The chemical problem at this site was how to cover a surface of mixed character. Greasy leucines lay among flexible, positively charged arginines, a histidine and exposed backbone groups, so a binder had to bury hydrocarbon without depriving polar atoms of partners. The target was a peptidase A2 domain-containing protein from Chloroflexota, possibly just one domain of it. All structures and binding outcomes here were computed, and none was measured.

Target sequence: MTAIYTFNYDTSYNPSIPSVDLEIGPALGEMAMELKAVVDSGADASLVPIHYLQQLGARRSRKAWMRGTTGERVLVDLYAVAIRIGPYQQGLLDVVGTTIDDEVIIGRDVLNHLTVTLNGPASVVELLA

Starting minibinder: SDAEFLALAERLVATAEVQAAMTPEPDVVWEIALNYLRSVKEDAPDVTQAAYERGRAYIERKMREFKERQQ

Co-folded model of the target and the binder:
């Protein structure tokens, strides 16, 4: 039997944006906070504001180069975390620590493990387990 | 300590094997584990280079064994 987990779109955006509840903790550790995260299949990597990562005590594992929105290369810090979205759990994931905004983004590094439906008329994200 | 460090390497392998089995890109999972081990060594002056080399070799061996099972 397949279960469906649903998450409401985030209406603080206009138009509202597909979003999930993300539990997050330090890599190999227990989940320590719950964040609202934007579902973004256009993002190569998941992004988390550094102040959350520092609050978790997440380890900065390495630096990497990423392409910015205007084509420039930006040196970013990667942090090792554990996450849970509904029934899906991943104990070891590198996320990009960001400094400019407070947006949490789940990109293809996570989404490629999931069957996700963006149900716009109902304004929910549906996750198949 | 060296013993705690090598126990970390075992935990990284255990987690990586589960995650690598669930993804179309398992090499990424093993790379994250190796980078994690390295970052811990960099912050742990009491861990010997020999223990680091053993932990890294252990992860690399398990990665090779994983890839062989997939052929």
């Amino acid at each position: 039997m397949t279960a469906i987990y649903t998450f409401n779109y985030d209406t603080s955006y206009n138009p509202s944006i597909p979003s999930v509840d993300l539990e997050i903790g330090p890599a190999l550790g227990e989940m320590a906070m719950e964040l609202k995260a934007v579902v973004d299949s256009g993002a190569d990597a998941s992004l988390v504001p550094i102040h959350y990562l520092q609050q978790l005590g997440a380890r900065r594992s390495r630096k990497a180069w990423m392409r910015g929105t205007t084509g420039e290369r930006v040196l970013v810090d990667l942090y090792a975390v554990a996450i849970r979205i509904g029934p899906y759990q991943q104990g070891l994931l590198d996320v990009v620590g960001t400094t400019i905004d407070d947006e949490v983004i789940i990109g293809r590094d996570v989404l490629n493990h999931l069957t996700v439906t963006l149900n716009g008329p109902a304004s929910v994200v549906e996750l198949l387990a | 300590s060296d013993a705690e460090f090598l126990a970390l390497a075992e935990r990284l392998v255990a987690t990586a094997e589960v995650q690598a089995a669930m993804t179309p890109e398992p090499d990424v999972v093993w790379e994250i584990a190796l980078n994690y081990l390295r970052s811990v060594k960099e912050d742990a002056p009491d861990v010997t280079q020999a223990a680091y080399e053993r932990g890294r070799a252990y992860i690399e061996r398990k990665m090779r064994e994983f890839k062989e099972r997939q052929q």

The starting design, the first incumbent, met the target mainly with two helices. On its first helix, Arg11, Leu12 and Thr15 gathered around the target's Leu28, while Gln19 hydrogen-bonded to the backbone of the target's Gly91 and Leu92. Its second helix lay across the target's Leu92, Arg62 and Arg59.

## Design 1: positions 8 and 33

Mutating the binder's leucine 8 to glycine and alanine 33 to leucine gave a far poorer predicted binder. Leu8 had grazed the target's Leu28, and Ala33 its Leu92, but the variant could not be placed reliably. Glycine can destabilize a helix and leucine needs more room than alanine, so either might have been responsible.

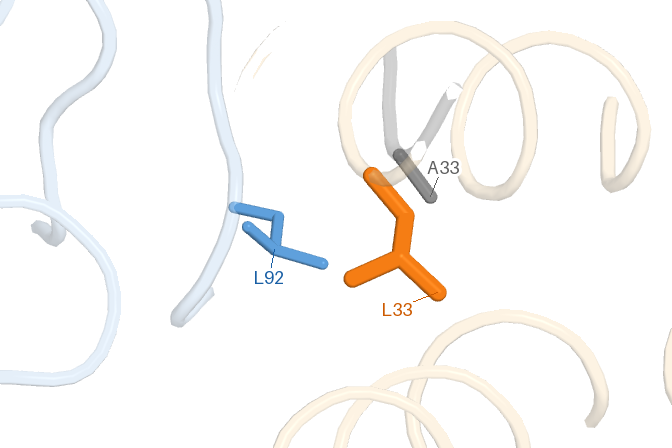
Alanine 33 to leucine near the target's Leu92, with the old side chain gray, the new one orange and target residues blue. Throughout, dashed lines are the polar contacts of just the one model drawn; the text follows the consensus of the predictions, so the two can differ.

## Design 2: positions 12 and 43

With leucine 12 changed to phenylalanine and aspartate 43 to tyrosine, the design ranked far worse. Leu12 had nestled against the target's Leu28 and Leu92, and Asp43 had formed a salt bridge with its Arg59. No dependable binding arrangement emerged, leaving crowding and the loss of a negative charge as possible causes.

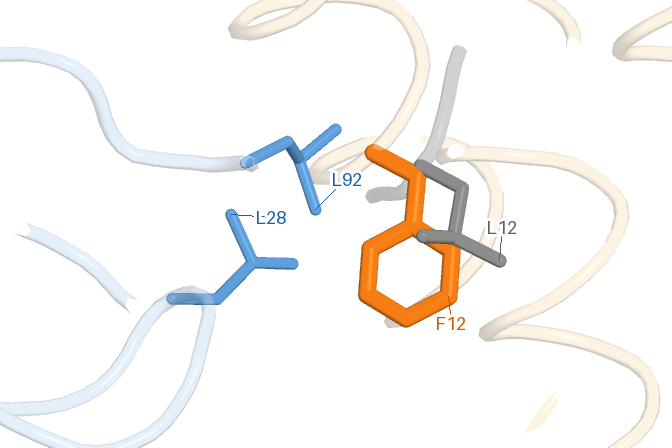
Leucine 12 to phenylalanine, with the target's Leu28 and Leu92.

## Design 3: positions 12 and 35

Leucine 12 to tryptophan, together with asparagine 35 to isoleucine, also ranked far worse. The binder's placement was again uncertain. Both aromatic replacements suggested limited room between the target's Leu28 and Leu92, although Asn35, which had rested on the target's Arg62, could also have mattered.

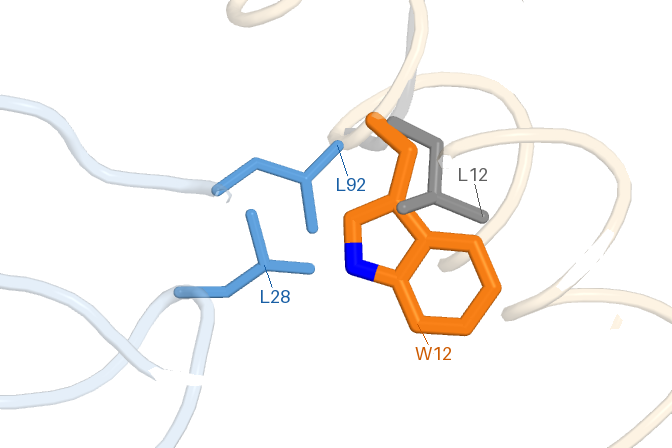
Leucine 12 to tryptophan, laid onto the earlier pose, with the target's Leu28 and Leu92.

## Design 4: position 22

Mutating methionine 22 to tyrosine left the ranking about the same. Methionine had only brushed the target's Tyr88 and His113. Tyrosine packed against both and hydrogen-bonded to the backbone of Gln89, while the binder's Pro24 reached the target's Asn112. The extra contacts brought no predicted benefit, and the starting design remained the incumbent.

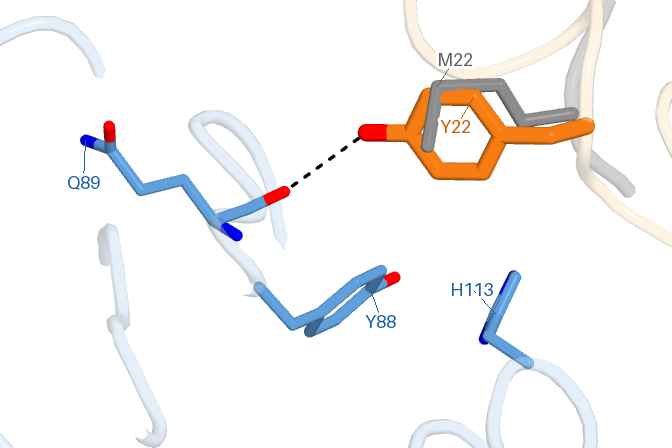
Methionine 22 to tyrosine, with the target's Tyr88, Gln89 and His113.

## Design 5: positions 8 and 22

Leucine 8 to alanine and methionine 22 to phenylalanine made a poorer predicted binder. Ala8 fell short of the target's Leu28, which the binder's Tyr36 now touched. Phe22 merely skimmed the target's His113, without the hydrogen bond tyrosine had made. Either mutation could have carried the cost.

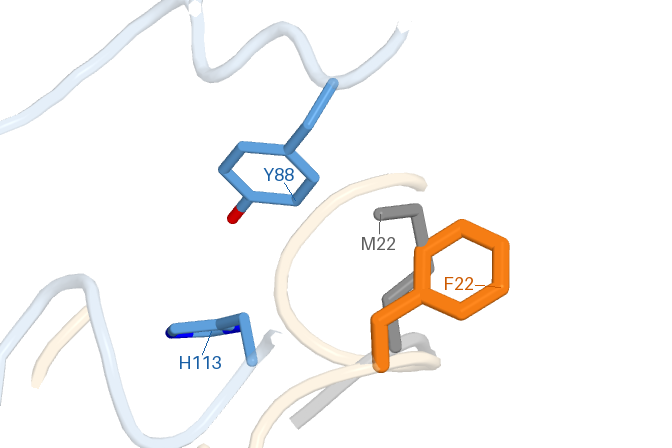
Methionine 22 to phenylalanine, with the target's Tyr88 and His113.

## Design 6: positions 33 and 39

The design combining alanine 33 to tyrosine with serine 39 to isoleucine ranked far worse. Tyr33 packed against the target's Leu92 and hydrogen-bonded to the backbone of Gly91 and Leu92, but Ile39 lost serine's hold on Arg59 and Ser61. The binder shifted: its Arg11 no longer packed on Leu28, its Leu12 left Leu92, and its Gln19 traded the Gly91 bond for one to the target's Tyr88. Added bulk had plausibly displaced the original fit.

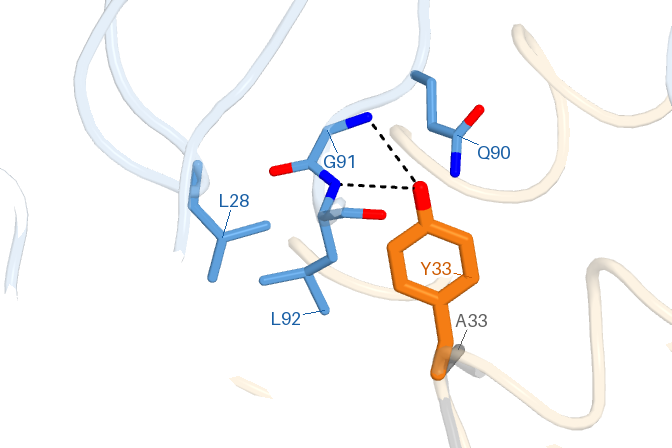
Alanine 33 to tyrosine, with the old binder laid onto the new pose and the target's Leu28, Gln90, Gly91 and Leu92.

## Design 7: positions 21 and 40

Changing alanine 21 to glutamate and valine 40 to tyrosine made no appreciable difference to the ranking. Neither residue at position 21 made lasting contact with the target. Tyr40 lay against the target's Arg59 as valine had, and the binder's Ser39 gained a hydrogen bond to the backbone of Arg60.

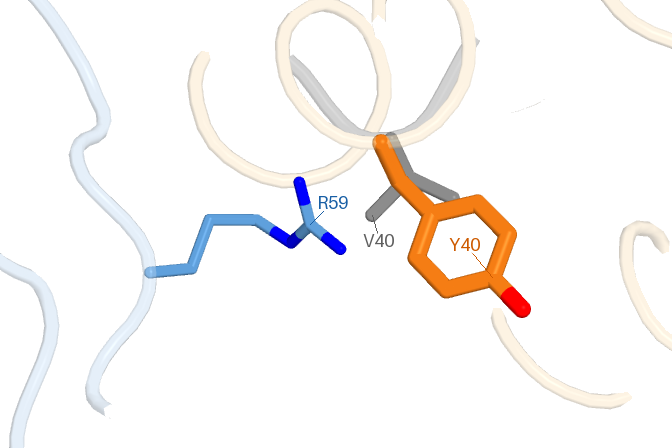
Valine 40 to tyrosine, with the target's Arg59.

## Design 8: positions 8 and 40

A poorer predicted binder came from leucine 8 to tryptophan with valine 40 to serine. Trp8 and Tyr36 packed against the target's Leu28, but the binder's Arg11 stopped doing so. Ser40 replaced valine's packing on the target's Arg59 with a hydrogen bond, while Ser39 lost its backbone bond to that arginine. The binder's Arg38 also bonded to the target's Ser61 backbone. The new contacts apparently did not make up for the old.

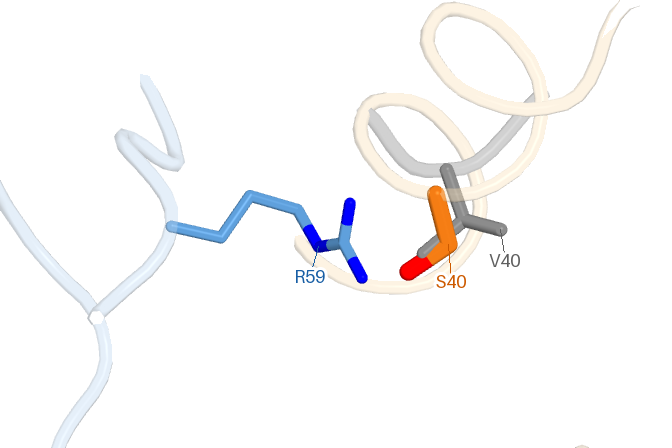
Valine 40 to serine, with the target's Arg59.

## Design 9: position 23

Threonine 23 to serine produced a better predicted binder, which became the incumbent. In the loop after the first helix, threonine had packed against the target's His113. Serine hydrogen-bonded to it instead, and neighboring Pro24 settled against the target's Asn112 and His113. Serine keeps the hydroxyl but lacks threonine's methyl group, which may have let the loop fit more closely.

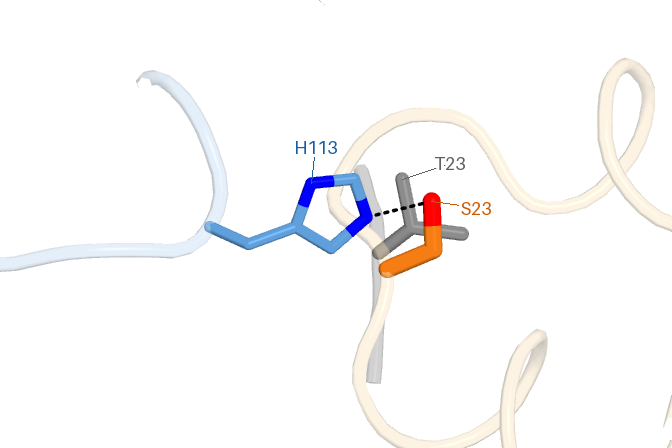
Threonine 23 to serine, with the target's His113.

## Design 10: positions 24 and 36

Mutating proline 24 to serine and tyrosine 36 to tryptophan ranked far worse than the new incumbent. Ser24 kept only faint contact with the target's Asn112 and His113. Trp36 met the target's Ala27, Arg59 and Ala80, as tyrosine had, and the binder's Ser39 gained a bond to the Arg60 backbone. Losing proline's packing and rigidity was one plausible cause, but the larger ring could not be excluded.

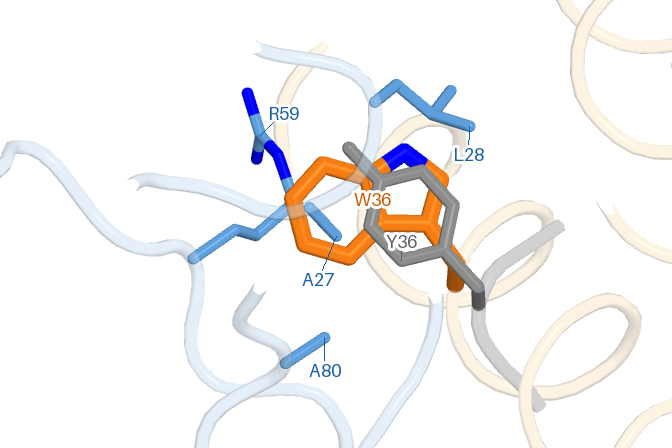
Tyrosine 36 to tryptophan, with the target's Ala27, Leu28, Arg59 and Ala80.

## Design 11: position 40

On its own, valine 40 to tyrosine ranked about level with the incumbent. Both side chains packed against the target's Arg59. Arginine has a hydrocarbon stem beneath its charged tip, which may explain why either nonpolar surface served.

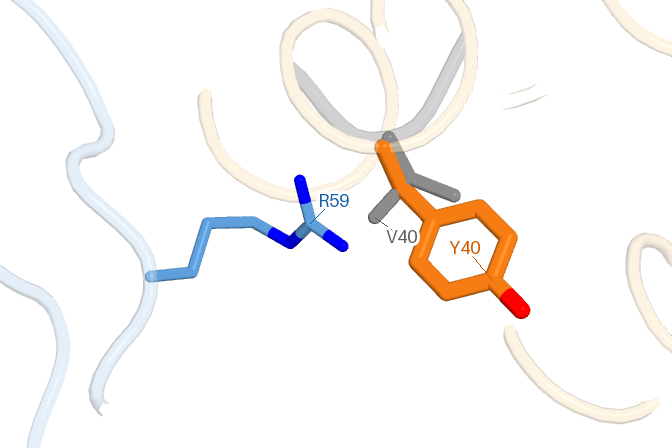
Valine 40 to tyrosine, beside the target's Arg59.

## Design 12: position 22

The ranking hardly moved when methionine 22 was mutated to glutamine. A glancing contact with the target's His113 gave way to a hydrogen bond with the backbone of Gln89. As with tyrosine, that bond may have done little more than replace one to water.

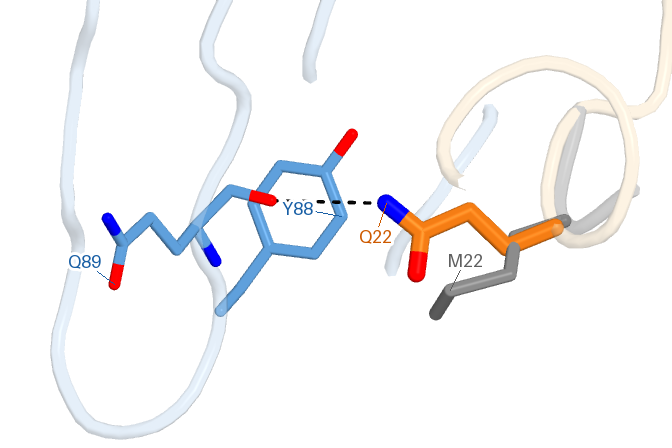
Methionine 22 to glutamine, with the target's Tyr88 and Gln89.

## Design 13: positions 3 and 35

Alanine 3 to glutamate with asparagine 35 to histidine ranked better, and both mutations joined Ser23 in the incumbent. Position 3 had no persistent target contact before or after, and His35 packed against the target's Arg62 as asparagine had. The contacts did not explain the gain. Glutamate near a helix's amino terminus can stabilize it, and histidine can stack on arginine, but neither effect was established.

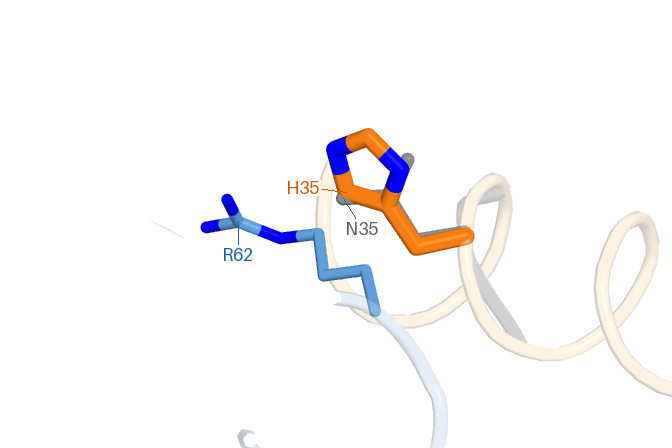
Asparagine 35 to histidine, with the target's Arg62.

## Design 14: positions 35 and 50

Reverting histidine 35 to asparagine while mutating alanine 50 to glutamate gave a comparable predicted binder. Asn35 still lay against the target's Arg62, and position 50, on the third helix, remained out of contact. Histidine therefore seemed dispensable, though Glu50 might have masked its loss. The incumbent kept His35.

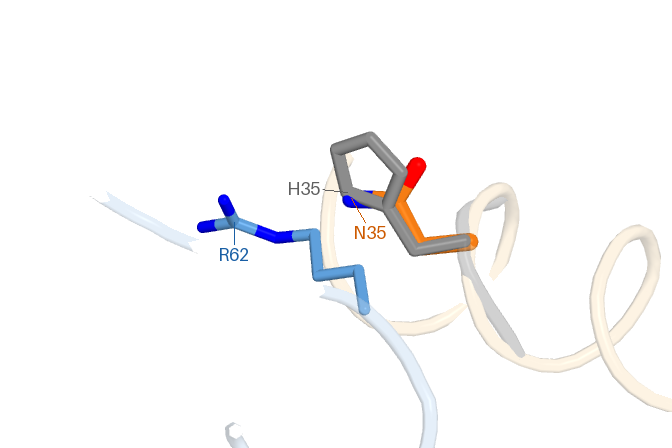
Histidine 35 to asparagine, with the target's Arg62.

## Design 15: positions 8 and 22

Pairing leucine 8 to alanine with methionine 22 to leucine ranked worse. Ala8 again lost touch with the target's Leu28, and the binder's Tyr36 again contacted it. Leu22 brushed the target's His113 but no longer Gln89. Since position 22 had tolerated other single mutations, Ala8 was the likelier cause, though it was never tested alone.

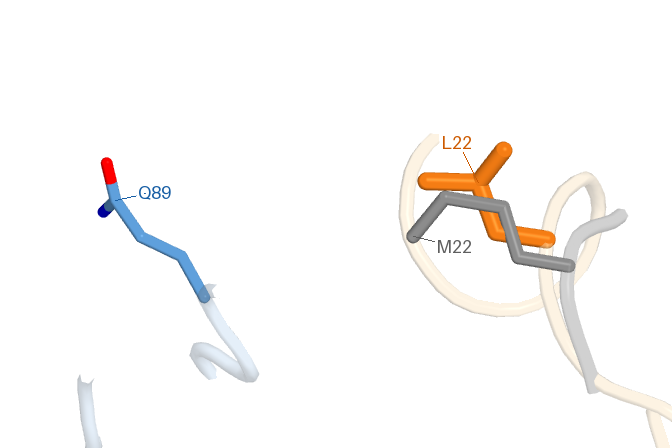
Methionine 22 to leucine, with the target's Gln89.

## Design 16: positions 8 and 24

Leucine 8 to valine and proline 24 to alanine yielded a poorer predicted binder. Val8 did not keep contact with the target's Leu28, which the binder's Tyr36 touched once more. Ala24 exchanged proline's packing on the target's Asn112 and His113 for a backbone hydrogen bond to His113. Both mutations removed nonpolar surface, and either could have contributed.

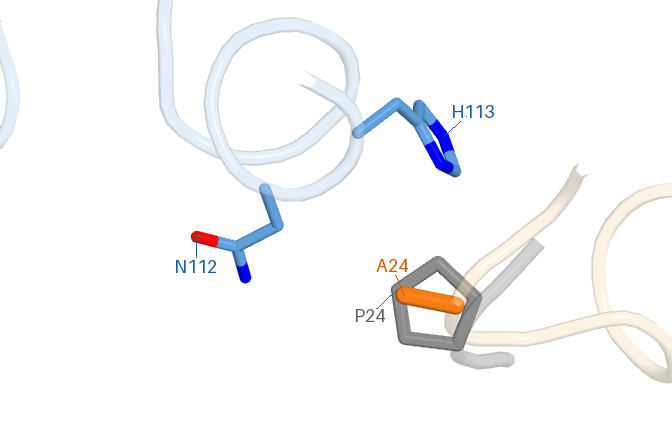
Proline 24 to alanine, with the target's Asn112 and His113.

## What the predictions favor

Design 13 was the best overall, carrying alanine 3 to glutamate, threonine 23 to serine and asparagine 35 to histidine. It ranked better than the start, and its interface was predicted with confidence.

Final sequence: SDEEFLALAERLVATAEVQAAMSPEPDVVWEIALHYLRSVKEDAPDVTQAAYERGRAYIERKMREFKERQQ

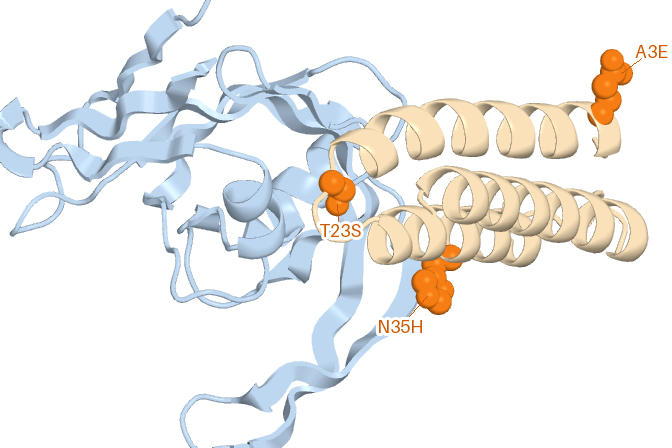
The final complex, with the target pale blue, the binder pale orange and side chains that differ from the start as orange spheres.

The predictions favored a close aliphatic fit around the target's Leu28 and Leu92, provided by the binder's Leu12 and Ile32 with help from Arg11 and Thr15. Arg11 and Gln19 supplied hydrogen-bond partners for the backbone there. Leu8 seemed worth keeping despite its slight contact, since every design replacing it ranked worse, albeit always with a second mutation.

Around the target's Arg59, the preferred binder kept aromatic Tyr36, small Ser39, valine or tyrosine at position 40, and negatively charged Asp43. Histidine or asparagine at position 35 suited the target's Arg62. At the target's Asn112 and His113, the predictions favored Ser23 followed by Pro24, with serine's small hydroxyl side chain the only gain traced to a single mutation.

On the evidence of paired mutations, the changes to avoid were aromatic rings at binder position 12, added bulk at 33 or 39, and the loss of Pro24 or Asp43. Extra contacts from position 22 offered no predicted advantage, and this target seemed to care more about preserving the existing fit than about adding to it.